# A nanobody against an archaeal plasmid stabilization system protein

The surface this nanobody covers is made of helices, adjoining strands and a loop near the N-terminus of the target, an archaeal plasmid stabilization system protein. It mixes hydrophobic side chains with charged ones. All structures and binding outcomes here come from computation, not experiment.

Target sequence: MTEAYAFEVKKTLKQKLRRIRKKDTPFFEAVKRKMAQVIEHPTHYKPLRSNLKGVRRVHVKSSFVLLFTVDEVERVVSFVDLNHHDVVYKK

Starting nanobody: QVQLAESGGGLVQPGGSLRLSCSASGGISRFLIVGWYRQAPGKQRELVASILLLGSGTTNYADSVKGRFTISRDNVEKRVYLEMNNLKPEDTAVYYCNAPDVFGQYWGQGTQVTVSS

Structure prediction before any mutation:
């Protein structure tokens, strides 16, 4: 069964990605490729433990993390944020 | 500004075939995924088929069209196609092309498909 999800991108992440596209086009393209992998198999990436509203993660390059949630009923992936690994885990 | 255009709709008898085409101003290569949706009168818009443009080329089909419809892309003409075979009256709907990218979501104006016995 082949099933790619629909997707949306949180406004604050769009703003961040616009800046990245201007300053580091190869990194922006890597983020897009990772987004495509996520929407193809979104439940492959398990939610983070604890009360993070089912937030999931995937690495982009060696040190950045793309955060997203998955609505399995509506079959929509919501991309929430992109941060350096150290920022994501220092809470 | 991106504009999507659908073509290929029409009136066809049950068992007939149609090929829908979707094009985008500036080409389709910027999009992660392109989908065909349909909406019959009084019903909600539903996904018919989708194709992942960036990455593996994975396709997705609604159960009601599997084996009858094929989604594909043509990188030379920068189009996405929906080939519809063995059409049934329940396939009657307005068919829409949808192409979300990172910064926006785009829909075409729709093309009517009518399957009438």
């Amino acid at each position: 069964m082949t099933e790619a999800y629909a997707f949306e991108v949180k406004k604050t992440l769009k703003q961040k990605l616009r800046r990245i596209r201007k300053k580091d086009t190869p990194f922006f393209e890597a983020v897009k490729r990772k987004m495509a992998q996520v929407i193809e198999h979104p439940t492959h990436y398990k939610p983070l433990r604890s009360n993070l509203k089912g937030v999931r993660r995937v690495h982009v390059k060696s040190s950045f993390v793309l955060l997203f949630t998955v609505d399995e009923v509506e079959r929509v992936v919501s991309f929430v944020d992109l941060n350096h690994h150290d920022v994501v885990y220092k809470k | 500004q991106v504009q999507l255009a659908e073509s290929g709709g029409g009136l066809v008898q049950p068992g007939g075939s149609l090929r829908l085409s979707c094009s985008a101003s500036g080409g389709i290569s910027r999009f992660l995924i392109v989908g065909w949706y349909r909406q019959a009168p009084g019903k909600q818009r539903e996904l018919v088929a989708s194709i992942l443009l960036l990455g593996s080329g994975t396709t997705n089909y609604a159960d009601s069209v599997k084996g009858r419809f094929t989604i594909s892309r043509d990188n030379v003409e920068k189009r996405v196609y929906l080939e519809m075979n063995n059409l049934k009256p329940e396939d009657t709907a307005v068919y829409y092309c949808n192409a979300p990218d990172v910064f926006g979501q785009y829909w075409g104006q729709g093309t009517q498909v009518t399957v009438s016995s």

Numbering is sequential along each chain, not by an antibody scheme. Each step mutates the template, the best binder so far, and is compared with it.

## The three binding loops

Is Phe103Val predicted to be enhancing, neutral or detrimental for affinity? Detrimental. In CDR3, Phe103 rests against the target's Lys14, Leu17, Arg18, Arg21 and Phe28. Valine adds a backbone hydrogen bond to Arg18 but no longer reaches Lys14 or Arg21, so lost coverage may explain the decline.

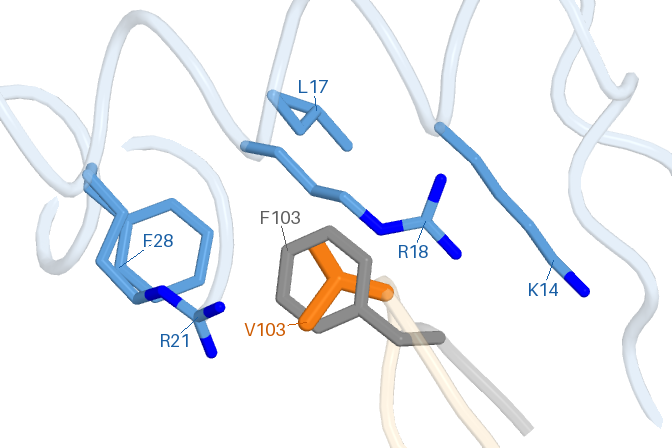
Phe103Val beside target Lys14, Leu17, Arg18, Arg21 and Phe28, with the old side chain gray, the new one orange and target residues blue. The close-ups each come from a single predicted structure, whose polar contacts are dashed; the text follows the consensus of the predictions, so the two can differ.

What consequence does Leu52Trp have for binding? Predicted binding becomes weaker. Both residues at this CDR2 position touch the target's Ala36, Ile39 and Glu40. The larger ring finds no new partner and may shift the binder, whose Leu32 loses target Met35.

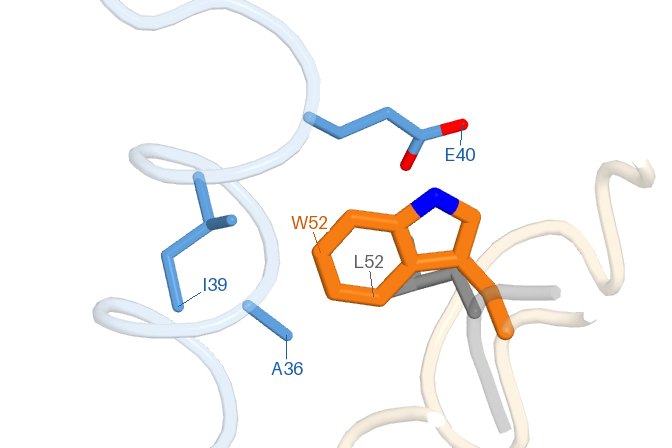
Leu52Trp with target Ala36, Ile39 and Glu40.

What does Leu32Pro do to the strength of the complex? It weakens the modelled complex. This CDR1 leucine spans the target's Phe7 and Met35, whereas proline keeps only Phe7. The longer side chain probably covers this hydrophobic patch better.

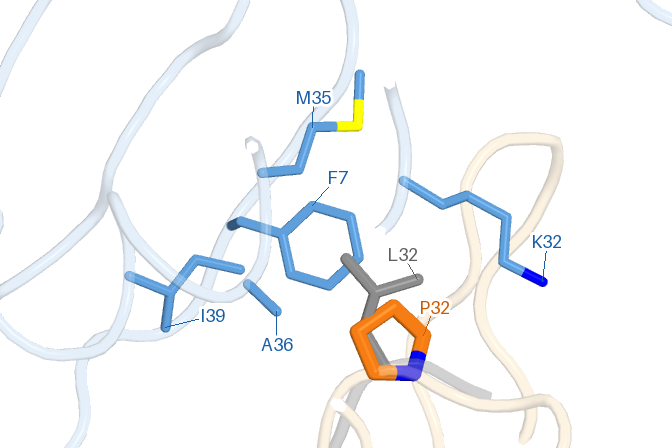
Leu32Pro with target Phe7, Lys32, Met35, Ala36 and Ile39.

After Thr59Phe + Phe103Lys, does the binder attach better? No, it is predicted to attach far less well, and has no reliable pose. Thr59 in CDR2 only grazed target Thr2. Lysine at 103 would bring positive charge toward the target's Lys14, Arg18 and Arg21, a plausible penalty, though neither mutation is tested alone.

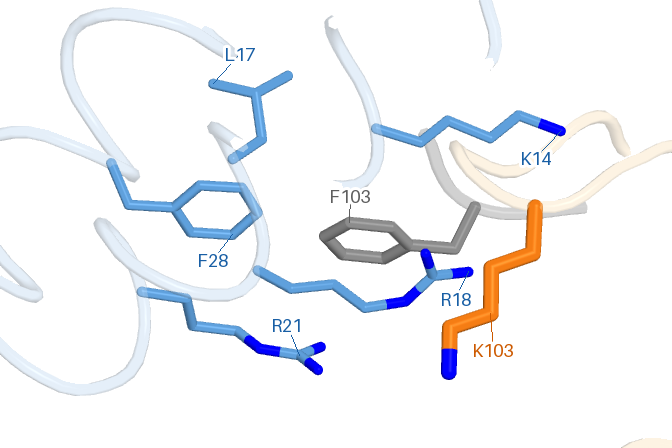
Phe103Lys, laid onto the template's pose, near target Lys14, Leu17, Arg18, Arg21 and Phe28.

## Around the target's Glu40 and Lys32

How should the effect of Leu52Thr + Thr58Ile on affinity be classified? As enhancing, in the prediction, and this becomes the template. Thr52 gives up the target's Ala36 and Ile39 but hydrogen-bonds to Glu40. Ile58 loses threonine's bond to Glu40 and lies against Glu3 and Glu40, while binder Ser56 adds a backbone bond to Glu40. These CDR2 positions effectively trade polar and nonpolar roles, and the credit belongs to the pair.

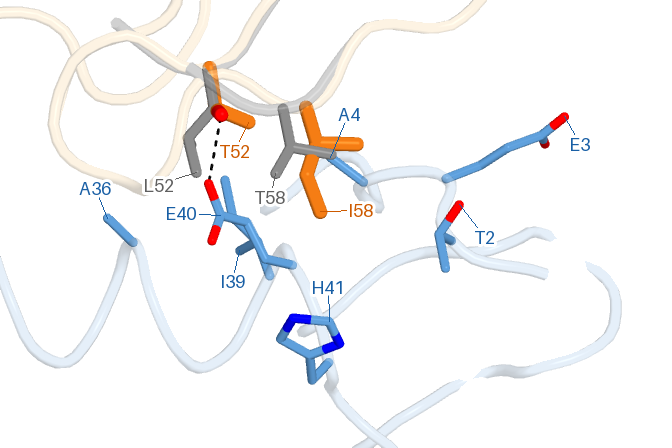
Leu52Thr + Thr58Ile with target Thr2, Glu3, Ala36, Ile39 and Glu40.

What follows for binding from Val102Pro + Phe103Val? Computed binding weakens. Pro102 keeps the target's Lys32 and adds Met35, while Val103 bonds to Arg18 through the backbone but loses Arg21. The result resembles that of Phe103Val alone, so proline need not be the cause.

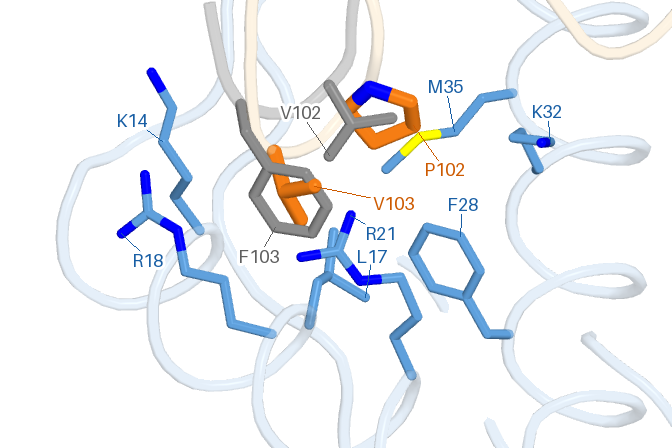
Val102Pro + Phe103Val with target Leu17, Arg18, Arg21, Phe28, Lys32 and Met35.

How does Leu54Tyr affect the strength of the complex? It is expected to weaken it. Leucine in CDR2 touches target Lys32, and tyrosine adds a hydrogen bond there and contact with Ala36. However, binder Arg30 loses its backbone bond to Lys32 and binder Leu32 loses Met35, suggesting that the ring disturbs its neighbors.

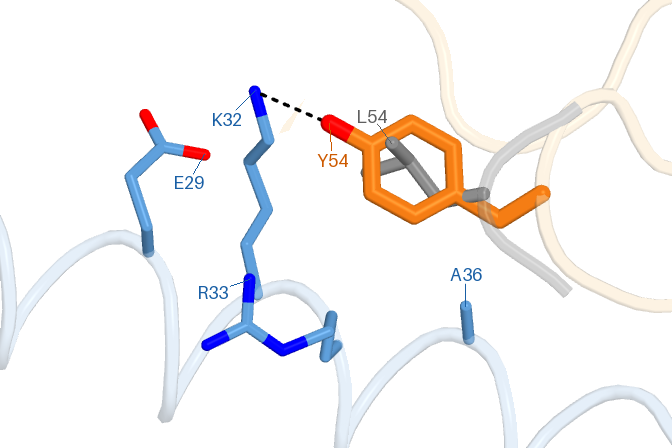
Leu54Tyr with target Glu29, Lys32, Arg33 and Ala36.

Does the binder hold on better after Ser56Arg? No, predicted binding is about as before, and the template keeps serine. The backbone bond to target Glu40 survives, and a salt bridge replaces serine's other hydrogen bond to it. The charge attraction may be offset by the cost of ordering a long side chain.

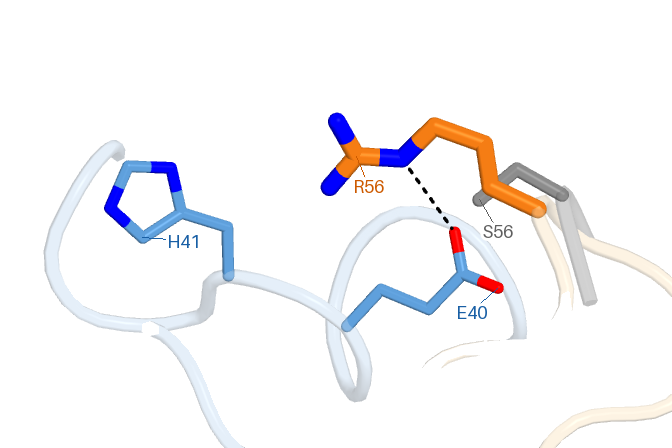
Ser56Arg with target Glu40 and His41.

## The helical face and neighboring strand

Is Val34Met + Phe103Val enhancing, neutral or detrimental? The prediction is detrimental. Neither residue at CDR1 position 34 touches the target consistently. Val103 keeps the target's Leu17 and Arg18 but gives up Lys14, Arg21 and Phe28. Binder Val102 picks up Phe28 and Met35, apparently without making up the loss.

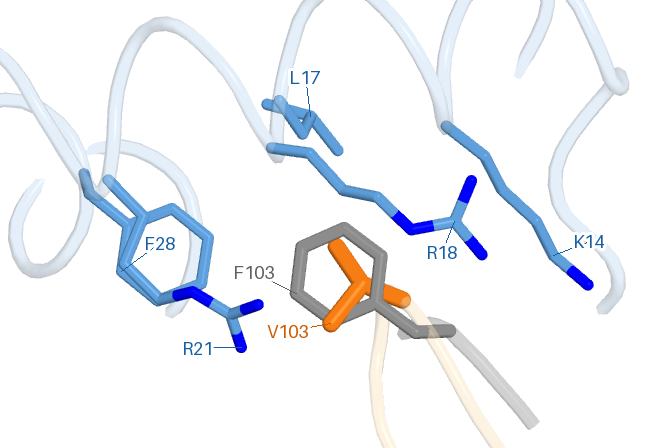
Phe103Val with target Lys14, Leu17, Arg18, Arg21 and Phe28.

What consequence does Thr52Gln + Phe103Leu have? Predicted binding becomes far weaker. The mutations replace a short hydrogen-bond partner of target Glu40 and the ring beside target Leu17 and Phe28. With no dependable pose, contacts cannot show which change matters more.

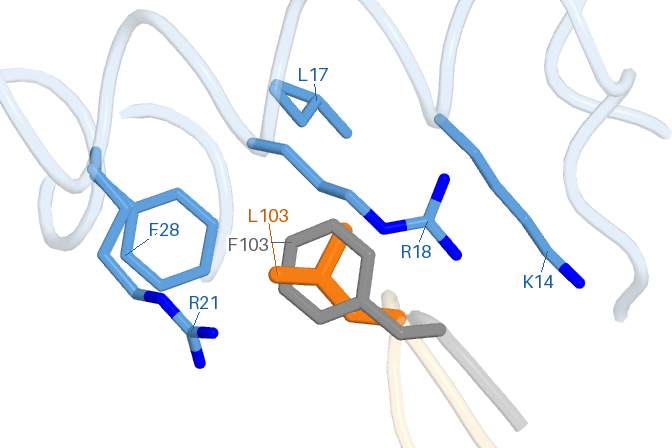
Phe103Leu with target Lys14, Leu17, Arg18, Arg21 and Phe28.

What does Pro100Asn + Phe103Val do to the complex? It strengthens it in the model, and both mutations enter the template. Asn100 in CDR3 only brushes target Phe7, where proline packed. Val103 again loses the target's Lys14 and Arg21 and bonds to Arg18, but now binder Asp101 forms a salt bridge with Arg21. Replacing proline may let the loop settle around the smaller valine, though Asn100 is never tested alone.

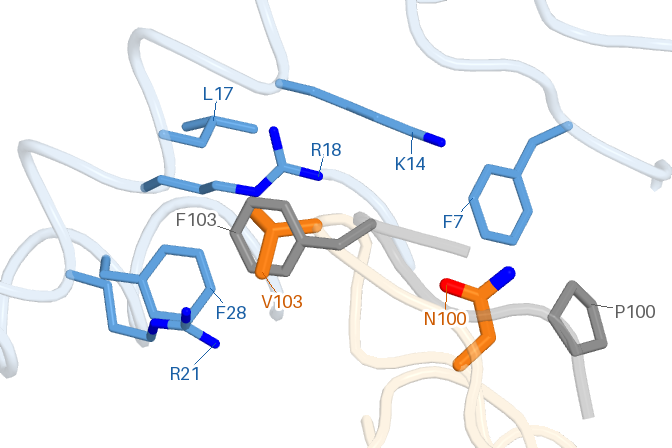
Pro100Asn + Phe103Val with target Phe7, Leu17, Arg18, Arg21 and Phe28.

Is attachment better after Leu53Met + Leu54Tyr? No, it is computed to be far poorer. CDR2 position 53 has no lasting target contact with either residue. Tyr54 keeps the target's Lys32 and Arg33, adds Ala36 and hydrogen-bonds to Glu29, but the binder's framework Asn60 loses Glu3 and Ala4. Given its earlier result, tyrosine is the likelier cause.

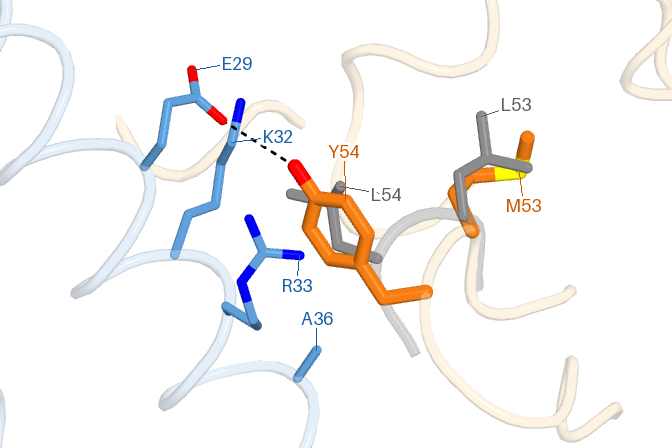
Leu53Met + Leu54Tyr with target Glu29, Lys32, Arg33 and Ala36.

How is Ile33Leu + Val102Pro classified for predicted affinity? Enhancing, and the pair is carried forward. In CDR1, isoleucine hardly reached target Phe7, whereas leucine packs against both Ala6 and Phe7. Pro102 exchanges target Val9 for Phe28 and keeps Lys32 and Met35. Better hydrophobic fit may outweigh the loss of binder Asp101's salt bridge and the approach of binder Arg30 to the like-charged target Arg21.

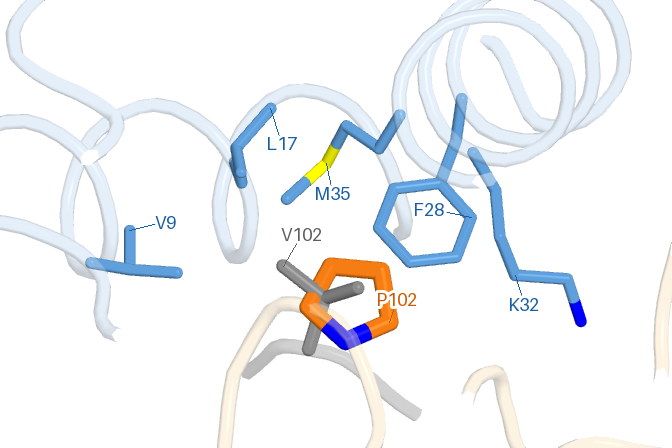
Val102Pro with target Val9, Leu17, Phe28, Lys32 and Met35.

## From the target's N-terminus to its helices

What does Leu33Ile + Ile58His mean for binding? Modelled binding becomes weaker. Ile33 trades target Ala6 for Ile39. His58 trades target Glu3 for His41 and bonds to the Glu40 backbone, while binder Asn60 loses its bond to Ala4. A looser hold on the target's N-terminal stretch may be responsible, through either mutation.

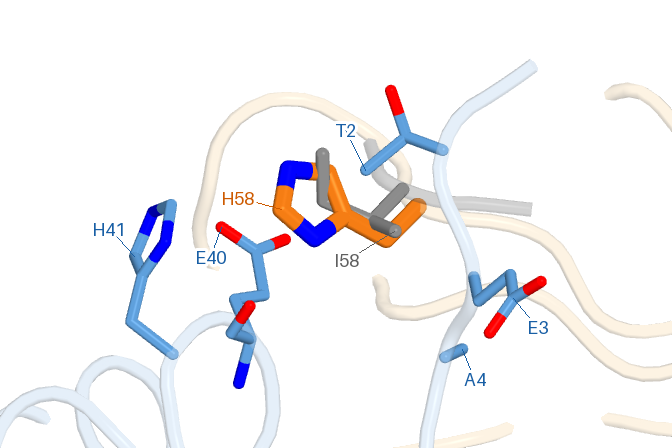
Ile58His with target Thr2, Glu3, Ala4, Glu40 and His41.

What happens to the strength of the complex with Ile58Arg + Pro102Ile? It falls sharply in the prediction. Ile102 adds the target's Phe7 and Leu17 to proline's contacts. Arg58 bonds to the target's Glu40 backbone but abandons Thr2, Glu3 and Ala4. That loss could explain the result, although Ile102 might also displace the binder.

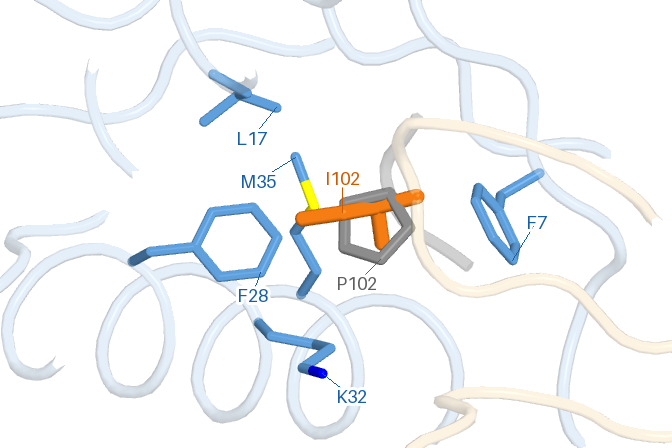
Pro102Ile with target Phe7, Leu17, Phe28, Lys32 and Met35.

Does Pro102Gly + Val103Asp make the binder attach better? No, it is expected to attach far less well, and no trustworthy pose emerges. Glycine removes the ring that met the target's Phe28, Lys32 and Met35, and aspartate puts a charge where valine touched Leu17. Losing both nonpolar side chains probably costs more than nearby positive charges can repay.

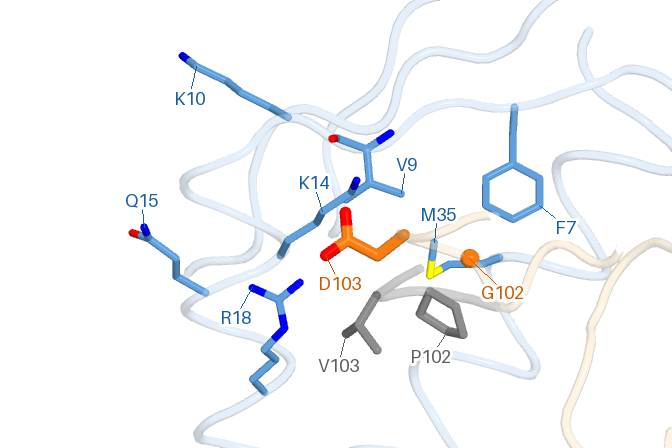
Pro102Gly + Val103Asp, laid onto the template's pose, near target Phe7, Val9, Lys14, Arg18 and Met35.

Is Leu53Met enhancing, neutral or detrimental? It is predicted to be enhancing, and it is kept. Neither side chain makes steady contact with the target. Binder Arg30 is no longer close to target Arg21, which may ease repulsion, but binder Asn60 loses its bond to target Ala4. The contacts do not clearly explain the gain.

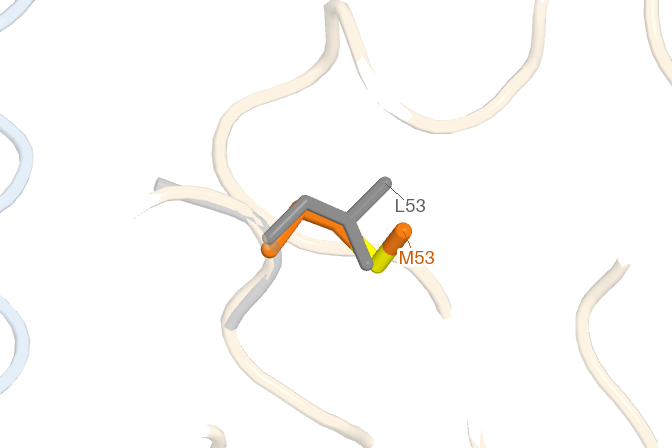
Leu53Met, with no target residue close enough to be drawn.

## The whole interface

The best design carries Ile33Leu + Leu52Thr + Leu53Met + Thr58Ile + Pro100Asn + Val102Pro + Phe103Val. It is predicted to bind far better than the starting nanobody, with a confidently modelled interface.

Final sequence: QVQLAESGGGLVQPGGSLRLSCSASGGISRFLLVGWYRQAPGKQRELVASITMLGSGITNYADSVKGRFTISRDNVEKRVYLEMNNLKPEDTAVYYCNANDPVGQYWGQGTQVTVSS

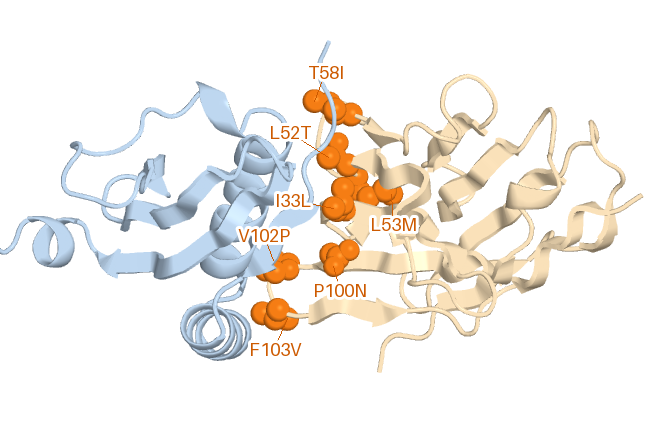
The final complex, with the target pale blue, the binder pale orange and side chains that differ from the start as orange spheres.

The predictions favor moderately sized nonpolar side chains over the target's hydrophobic center. The binder's Leu32 and Leu33 cover Phe7, Pro102 meets Phe28 and Met35, and Leu54 lies against Lys32 and Ala36. At binder position 103, beside target Leu17 and Arg18, phenylalanine is preferred to valine until Asn100 accompanies the change.

Around target Glu40, they favor small hydrogen-bonding residues, the binder's Thr52 and Ser56, with nonpolar Ile58 reaching across to target Thr2, Glu3 and Ala4. Binder Met53 seems to help indirectly.

They disfavor tryptophan at binder position 52, tyrosine at 54 and proline at 32. Charge at 103, histidine or arginine at 58, and glycine at 102 also look unpromising, though each appears only in a pair. An added hydrogen bond or salt bridge does not by itself ensure stronger predicted binding, especially when neighboring contacts are lost.